# A nanobody against kinesin light chain

The starting design was a nanobody seated on a largely helical surface of kinesin light chain from sordariomyceta fungi, possibly a single domain of that protein. All structures and outcomes described here were computed, and none was measured.

Target sequence: MLTSIGNLASTFWKQGRWEEAEKLNIRVLEARKTKLGANHPDTLVSMGNLASTYRIQGRWKEAEKLEVQALEMSKMKLGTDHPDTLASMNDLAGIYWDSTRFEEAKTLMRHCVQLRGVRLGDKHLDYLSAAKTLARWES

Starting nanobody: QVQLQESGGGLVQAGGSLRLSCAASGNIFDIDHVGWYRQAPGKEREFVAAIPDAGGWAYADSVKGRFTISRDNAKNTVYLQMNSLKPEDTAVYYCASMKDSYWGQGTQVTVSS

Predicted starting complex, target first:
């Protein structure tokens, strides 16, 4: 049931129905916190989905709050250089960039690129994507 | 280096109209969620309008019924038609892709009372 509601939220998000997606994502996030706990991987995914919904609406402070929480929990549960932790770091850097916090964004993205290079290798698509973004920001 | 270029800003009286253009030097439709954001003096950037991934149009409540986003595939350009302008619409307007965190340079819109 929660997975089906999450899928509908994703459909609404792709359709630009971001207020409707937000309402469903909040329901899923709160239910997963209660049933699975705040640190459960599915709960962290729900945090990221809600942050993405806030981000596209320009609600960067709300997006940052959730993504910082998700990043910190991912560091504790999975480790500081786990691929999912690095994905959260990448997303937080994007939020900083979009909210005109350029130096914070670049500092965080440099760290993400370095760790992705070490953990995944310099031919991995996630590394290449982050490196391309960083190069654009520093140009 | 910049792949999004805004134009069409200017000074207009309240009640007037302007059309903003966002021209891409690459394929703009490889850039998900192309949209318009604005920043008024002393305020944070805010969402105005976008073309979502699945097609269609999205608008902030403050501009619904007054602003229309559209695109011209042949010109690789996204437009923002702004009607019934108010002094509160005064801002720098940015064309952006949120998925790529890519922002244009902005174009100034000033609405006089």
């Amino acid at each position: 049931m929660l997975t089906s509601i999450g899928n509908l939220a994703s459909t609404f998000w792709k359709q630009g129905r971001w207020e409707e997606a937000e309402k469903l994502n909040i329901r899923v996030l709160e239910a997963r916190k209660t049933k699975l706990g705040a640190n459960h991987p599915d709960t962290l995914v729900s945090m990221g989905n809600l942050a993405s919904t806030y981000r596209i609406q320009g609600r960067w402070k709300e997006a940052e709050k959730l993504e910082v929480q998700a990043l910190e929990m991912s560091k504790m549960k999975l480790g500081t250089d786990h691929p999912d932790t690095l994905a959260s770091m990448n997303d937080l850097a994007g939020i900083y960039w979009d909210s005109t916090r350029f130096e914070e964004a670049k500092t965080l993205m440099r760290h993400c690129v370095q760790l992705r290079g070490v953990r995944l290798g310099d031919k991995h698509l996630d590394y290449l994507s982050a490196a391309k973004t960083l190069a654009r920001w520093e140009s | 280096q910049v792949q999004l270029q805004e134009s069409g800003g200017g000074l207009v009286q309240a009640g007037g109209s302007l059309r903003l253009s966002c021209a891409a030097s690459g394929n703009i439709f490889d850039i998900d969620h192309v949209g318009w954001y604005r920043q008024a003096p002393g305020k944070e950037r805010e969402f105005v309008a976008a073309i979502p991934d699945a097609g269609g149009w999205a608008y902030a409540d403050s501009v619904k019924g007054r602003f229309t986003i559209s695109r011209d595939n042949a010109k690789n350009t996204v437009y923002l038609q702004m009607n019934s302008l108010k002094p509160e619409d005064t801002a720098v307007y940015y064309c952006a892709s949120m998925k790529d965190s890519y922002w244009g340079q902005g174009t100034q819109v000033t609405v006089s009372s």

Residues are numbered sequentially along each chain, without an antibody numbering scheme.

The nanobody's CDR1 rested on target W13 and I56, while CDR2 covered target K14, Q15, G16 and W18. CDR3 reached target R55, I56, W97, D98, R136 and W137. The framework also took part, with binder Y37, R45 and W103 lying against the patch around target W60 and D98.

## Step 1: Positions 50 and 102

The binder received A to D at position 50 and Y to G at position 102. The alanine had rested on target W18, and the tyrosine on target R136.

The variant was predicted to bind far worse than the starting design and could not be placed reliably. A carboxylate beside an indole ring, the loss of tyrosine packing, or both may have been responsible.

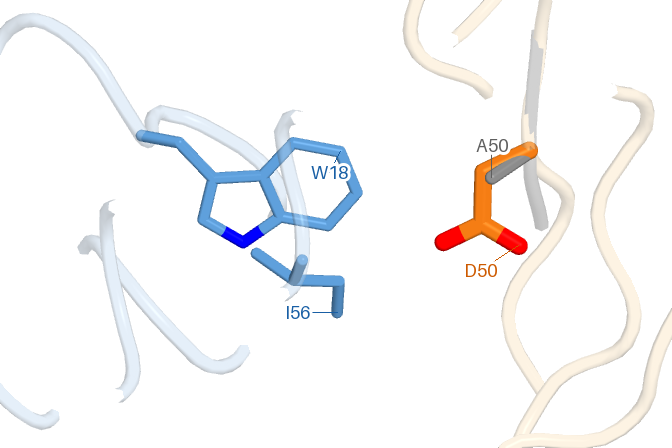
A to D at position 50, overlaid on the earlier pose, with the old side chain gray, the new one orange, and target W18 and I56 blue. In every panel, a dashed line is a polar contact in that particular model; the text counts only contacts that most of the models share.

## Step 2: Positions 52, 53, 100 and 101

This step combined P to V at position 52, D to E at 53, D to T at 100 and S to G at 101. The proline had contacted target Q15 and G16, and binder D53 had grazed target W13 and K14. Binder D100 had made a backbone hydrogen bond to target R136. The serine had hydrogen-bonded to target R55, W97 and D98 and touched W137.

Predicted binding was far worse, with no dependable pose. Losing the serine hydroxyl was one plausible cause among several.

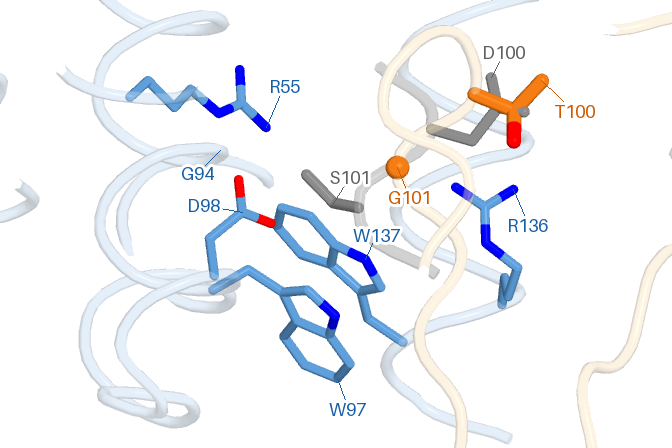
S to G at position 101 and D to T at 100, with target R55, W97, D98 and R136.

## Step 3: Position 101

S to D at position 101 replaced only the serine that bridged target R55 and D98.

This alone was predicted to make binding far worse. No trustworthy pose emerged, but aspartate cannot donate a hydrogen bond as serine does, and its charge may have repelled target D98.

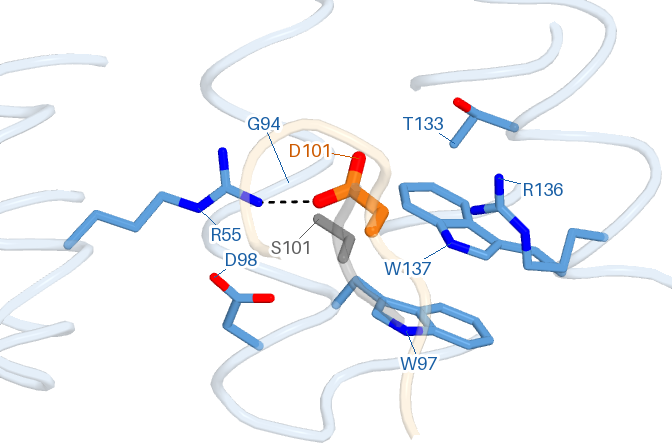
S to D at position 101, with target R55, W97, D98 and W137.

## Step 4: Position 52

P to W at position 52 exchanged the proline lying against target Q15 and G16.

The variant was predicted to bind far worse, and its position on the target was uncertain. The indole was probably too large for the space beside this turn of the target.

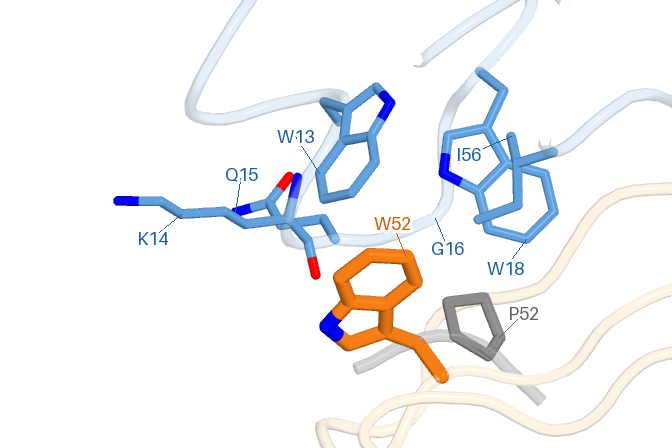
P to W at position 52, with target K14, Q15, G16 and W18.

## Step 5: Positions 52, 55, 58 and 101

The substitutions were P to L at position 52, G to D at 55, A to V at 58 and S to R at 101. On the target, the proline had met Q15 and G16, the glycine had brushed Q15, the alanine had touched W18, and the serine had linked R55 and D98.

Binding was again predicted to be far worse, without a reliable pose, so the starting design remained the current lead. Arginine near target R55 may have been repelled, although crowding in CDR2 was also possible.

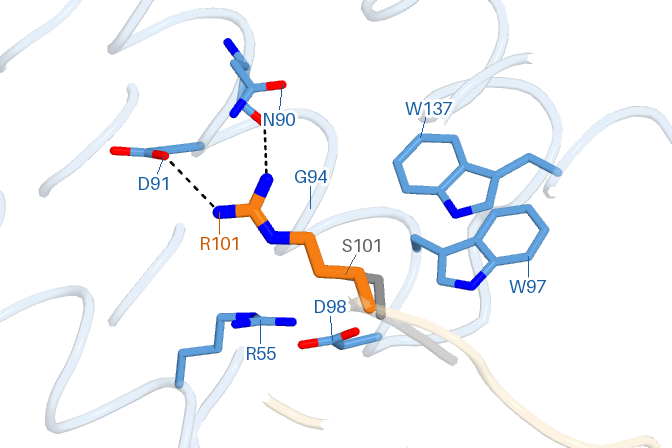
S to R at position 101, with target R55, D91, W97 and D98.

## Step 6: Positions 33 and 57

H to I at position 33 accompanied W to A at position 57. The histidine had leaned on target W13 and I56, whereas the tryptophan had no consistent partner.

Predicted to bind far better, this variant became the current lead. The isoleucine kept both contacts and added target W18. Binder G56 gained a backbone hydrogen bond with target Q15, while binder A54 and F47 released target K14 and W18, respectively. A branched hydrocarbon plausibly suited this nonpolar cluster better than histidine, though neither substitution was tested alone.

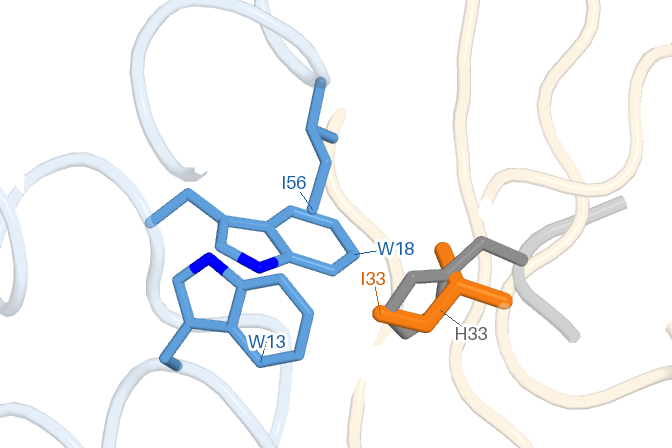
H to I at position 33, with target W13, W18 and I56.

## Step 7: Positions 33 and 58

Next came I to M at position 33 and A to I at position 58. The outgoing isoleucine had touched target W13, W18 and I56, and the alanine target W18.

The pair was predicted to bind far worse than the current lead. Methionine missed target W18, although binder I58 contacted it, and hydrogen bonds from binder G56 to target Q15 and binder S101 to target D98 disappeared. Shape apparently mattered here as well as hydrophobicity.

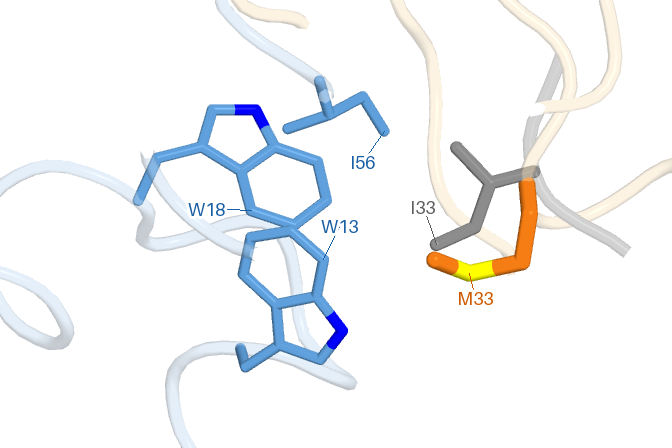
I to M at position 33, with target W13, W18 and I56.

## Step 8: Position 101

S to N at position 101 altered a serine that now hydrogen-bonded to target R55 and D98 and, through its backbone, to target R136.

Predicted binding was worse. Asparagine kept the bond to target R55 and touched W137 but lost the other two bonds, suggesting that the longer amide fitted this polar site less well.

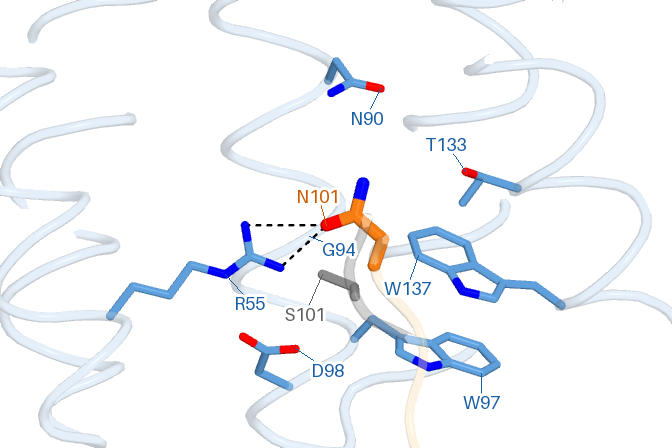
S to N at position 101, with target R55, D98 and W137.

## Step 9: Position 52

P to T at position 52 replaced a proline then in contact with target Q15, G16 and W18.

The variant was predicted to bind better and became the current lead. Threonine retained only the contact with target W18, and binder G56 lost its bond to target Q15, so the contacts did not explain the gain. A compact residue without proline's ring may have let the loop settle more comfortably.

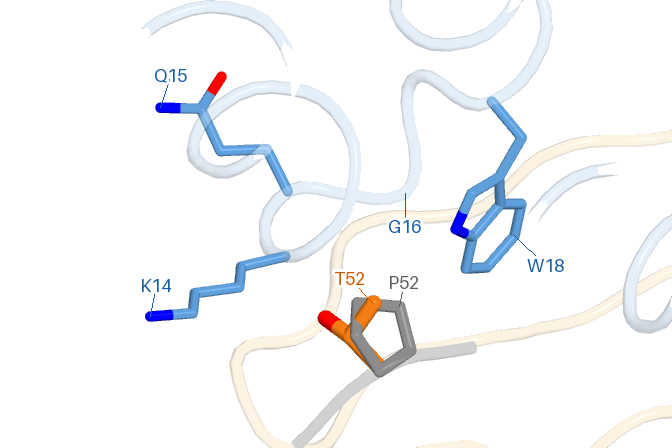
P to T at position 52, with target K14, Q15, G16 and W18.

## Step 10: Positions 50 and 100

A to V at position 50 was paired with D to S at position 100. The alanine had faced target W18, and the aspartate's backbone had bonded to target R136.

The result was predicted to bind far worse. Serine preserved that bond, valine touched target W18 and I56, and binder T52 gained a hydrogen bond to target K14. However, binder I33 lost target W18, and binder E44 lost its salt bridge to target K61. Valine may have crowded out neighboring packing.

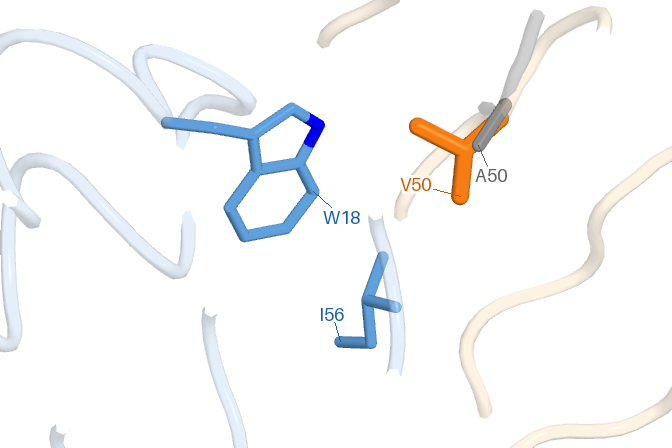
A to V at position 50, with target W18 and I56.

## Step 11: Positions 56, 57, 101 and 102

This step made G to D at position 56, A to F at 57, S to Y at 101 and Y to F at 102. The first two residues had skimmed target Q15 and G16. The serine had bonded to target R55, D98 and R136, and the tyrosine had lain against that same R136.

The combination was predicted to bind worse. Binder D56 met target Q15, binder F57 grazed target G16, and binder F102 stayed on target R136, which gained a salt bridge from binder D100. The new tyrosine contacted target R55, G94 and W137, with a backbone bond to W97. These gains perhaps failed to repay the serine's lost hydrogen bonds.

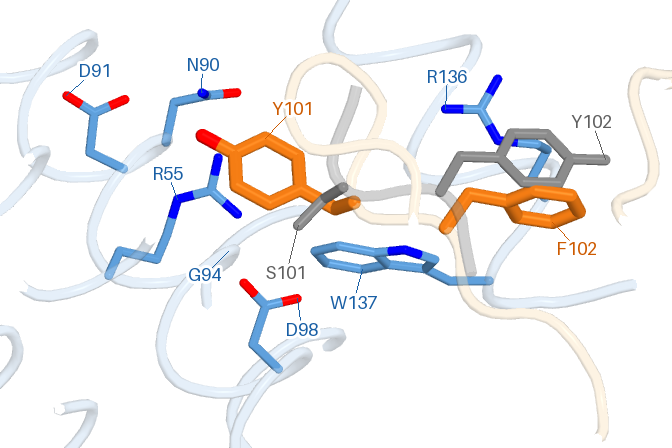
S to Y at position 101 and Y to F at 102, with target R55, G94, R136 and W137.

## Step 12: Positions 58, 98, 99 and 102

The substitutions were A to G at position 58, M to P at 98, K to M at 99 and Y to L at 102. The alanine, methionine and tyrosine had touched target W18, I56 and R136, respectively. The lysine had made no lasting contact.

This variant was predicted to bind better and took over as the current lead. Binder M99 lay across target S52, R55 and I56, the proline's backbone bonded to target R55, leucine kept target R136, and glycine only brushed target G16 and W18. Binder T52 bonded to the backbone of target K14 and binder F47 regained target W18, although some contacts lapsed, including the bond from binder S101 to target D98. The new methionine packing was a likely contributor, but its share was not isolated.

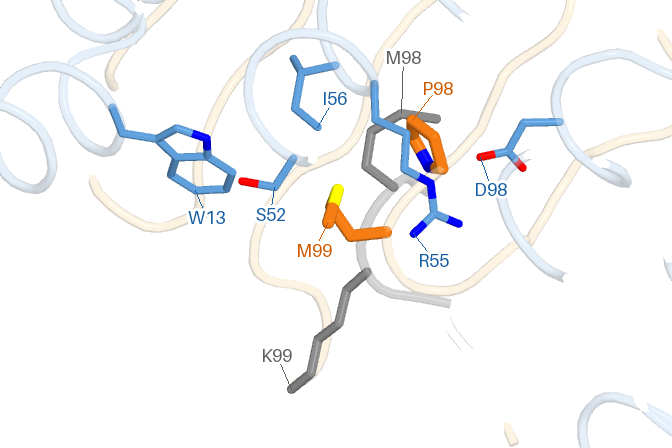
M to P at position 98 and K to M at 99, with target S52, R55 and I56.

## Step 13: Positions 50 and 58

A to W at position 50 and G to W at position 58 replaced an alanine resting on target W18 and a glycine just reaching target G16 and W18.

Predicted binding was far worse. Both indoles met target W18, the first adding target I56 and the second target E19. Yet binder I33 traded target I56 for W13, binder F47 left target W18, and binder T52 lost its hydrogen bond. The large rings probably displaced better-fitting neighbors.

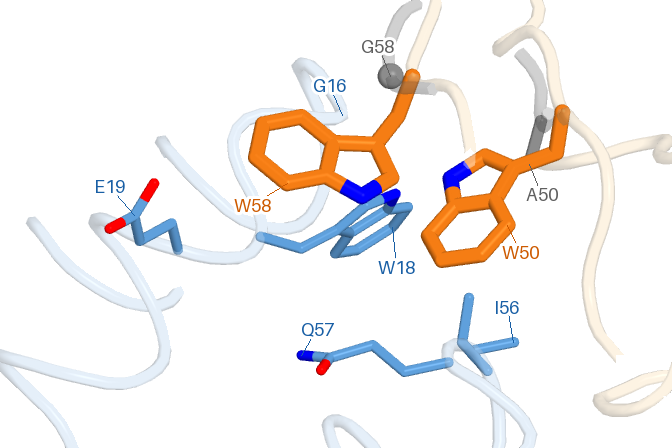
A to W at position 50 and G to W at 58, with target W18, E19 and I56.

## Step 14: Position 54

A to P at position 54 changed a residue in marginal contact with target K14.

The variant was predicted to bind about as well as the current lead and was not kept. Proline remained equally peripheral, which likely explained the tolerance. New hydrogen bonds from binder S101 to target G94 and D98 brought no evident benefit.

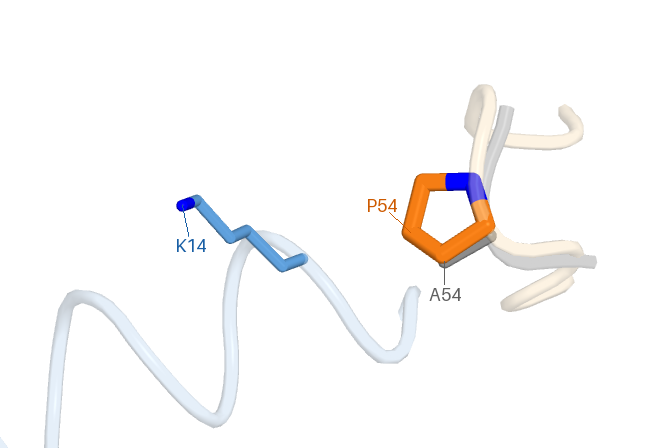
A to P at position 54, with target K14.

## Step 15: Positions 52, 98, 99 and 100

This step joined T to S at position 52, P to Q at 98, M to I at 99 and D to Y at 100. On the target, the threonine had engaged K14 and W18, the proline R55, the methionine S52, R55 and I56, and the aspartate R136.

The variant was predicted to bind worse. Serine kept the bond to target K14 without the packing, glutamine touched target I56, tyrosine held target R136, and isoleucine found no stable partner. Binder R45 and F47 also lost contacts. Reduced packing may have outweighed the gains, which included a salt bridge from binder K64 to target E19.

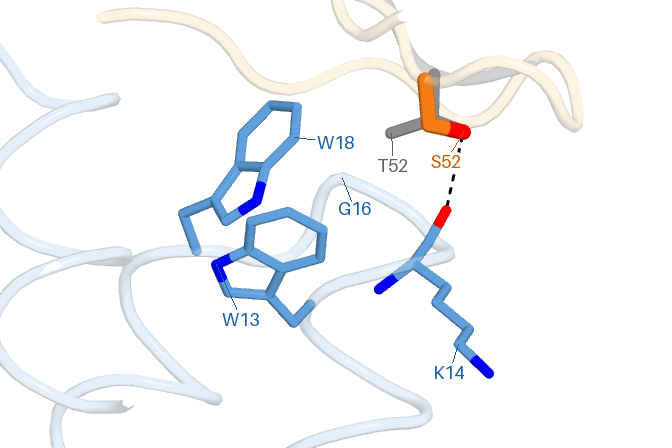
T to S at position 52, with target K14 and W18.

## Step 16: Position 56

G to L at position 56 added a side chain where glycine had lightly touched target K14, Q15 and G16.

Binding was predicted to be worse. Leucine settled against target Q15, and some contacts formed elsewhere, but binder T52 lost both its hydrogen bond and its packing with target K14. The added bulk may have shifted CDR2.

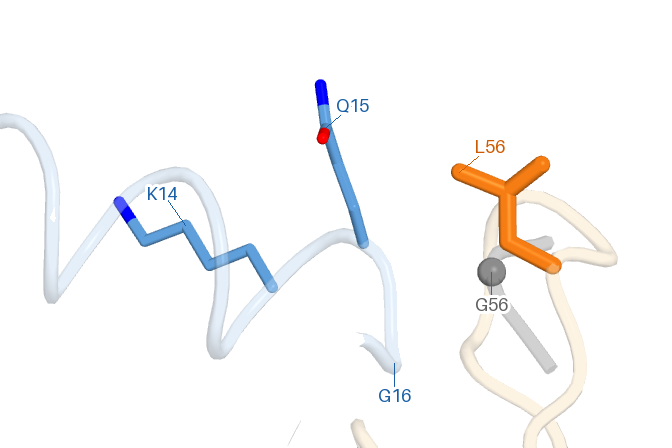
G to L at position 56, with target K14, Q15 and G16.

## The resulting design

The best design came from step 12 and was predicted to bind far better than the start. It carried H to I at position 33, P to T at 52, W to A at 57, A to G at 58, M to P at 98, K to M at 99 and Y to L at 102, and its interface was modelled with confidence.

Final nanobody: QVQLQESGGGLVQAGGSLRLSCAASGNIFDIDIVGWYRQAPGKEREFVAAITDAGGAGYADSVKGRFTISRDNAKNTVYLQMNSLKPEDTAVYYCASPMDSLWGQGTQVTVSS

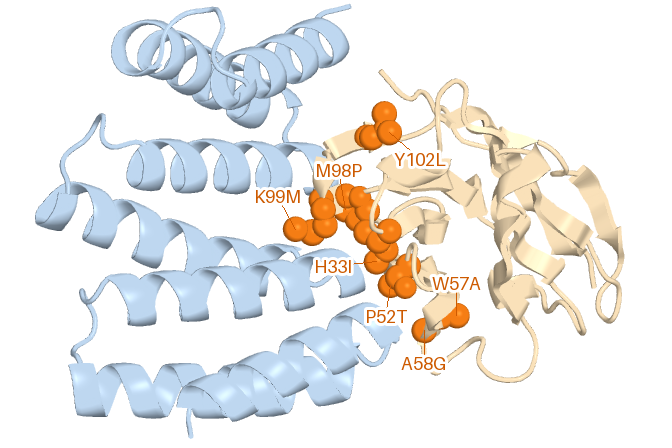
The final complex, with the target pale blue, the binder pale orange, and side chains that differ from the start as orange spheres.

## What this target wants from a binder

The predictions favored closely fitted nonpolar packing around target W18 and I56: isoleucine at binder position 33, alanine at 50, little or no side chain at 58, and methionine at 99 beside proline at 98. These preferences were inferred from combined substitutions.

Single substitutions gave firmer support to threonine at binder position 52, near target K14 and W18, to glycine at 56, and to serine at 101, whose small hydroxyl bonded to target R55. The CDR3 backbone and binder L102 held target R136. Framework Y37, R45, F47 and W103 completed the interface but were never varied.

The predictions argued against tryptophan at binder position 52, leucine at 56, and aspartate or asparagine at 101. Every other variant that replaced that serine, or enlarged position 50 or 58, was also predicted to bind worse. On this surface, the predictions favored side chains that left their neighbors' contacts intact over bulk that simply reached more of the target.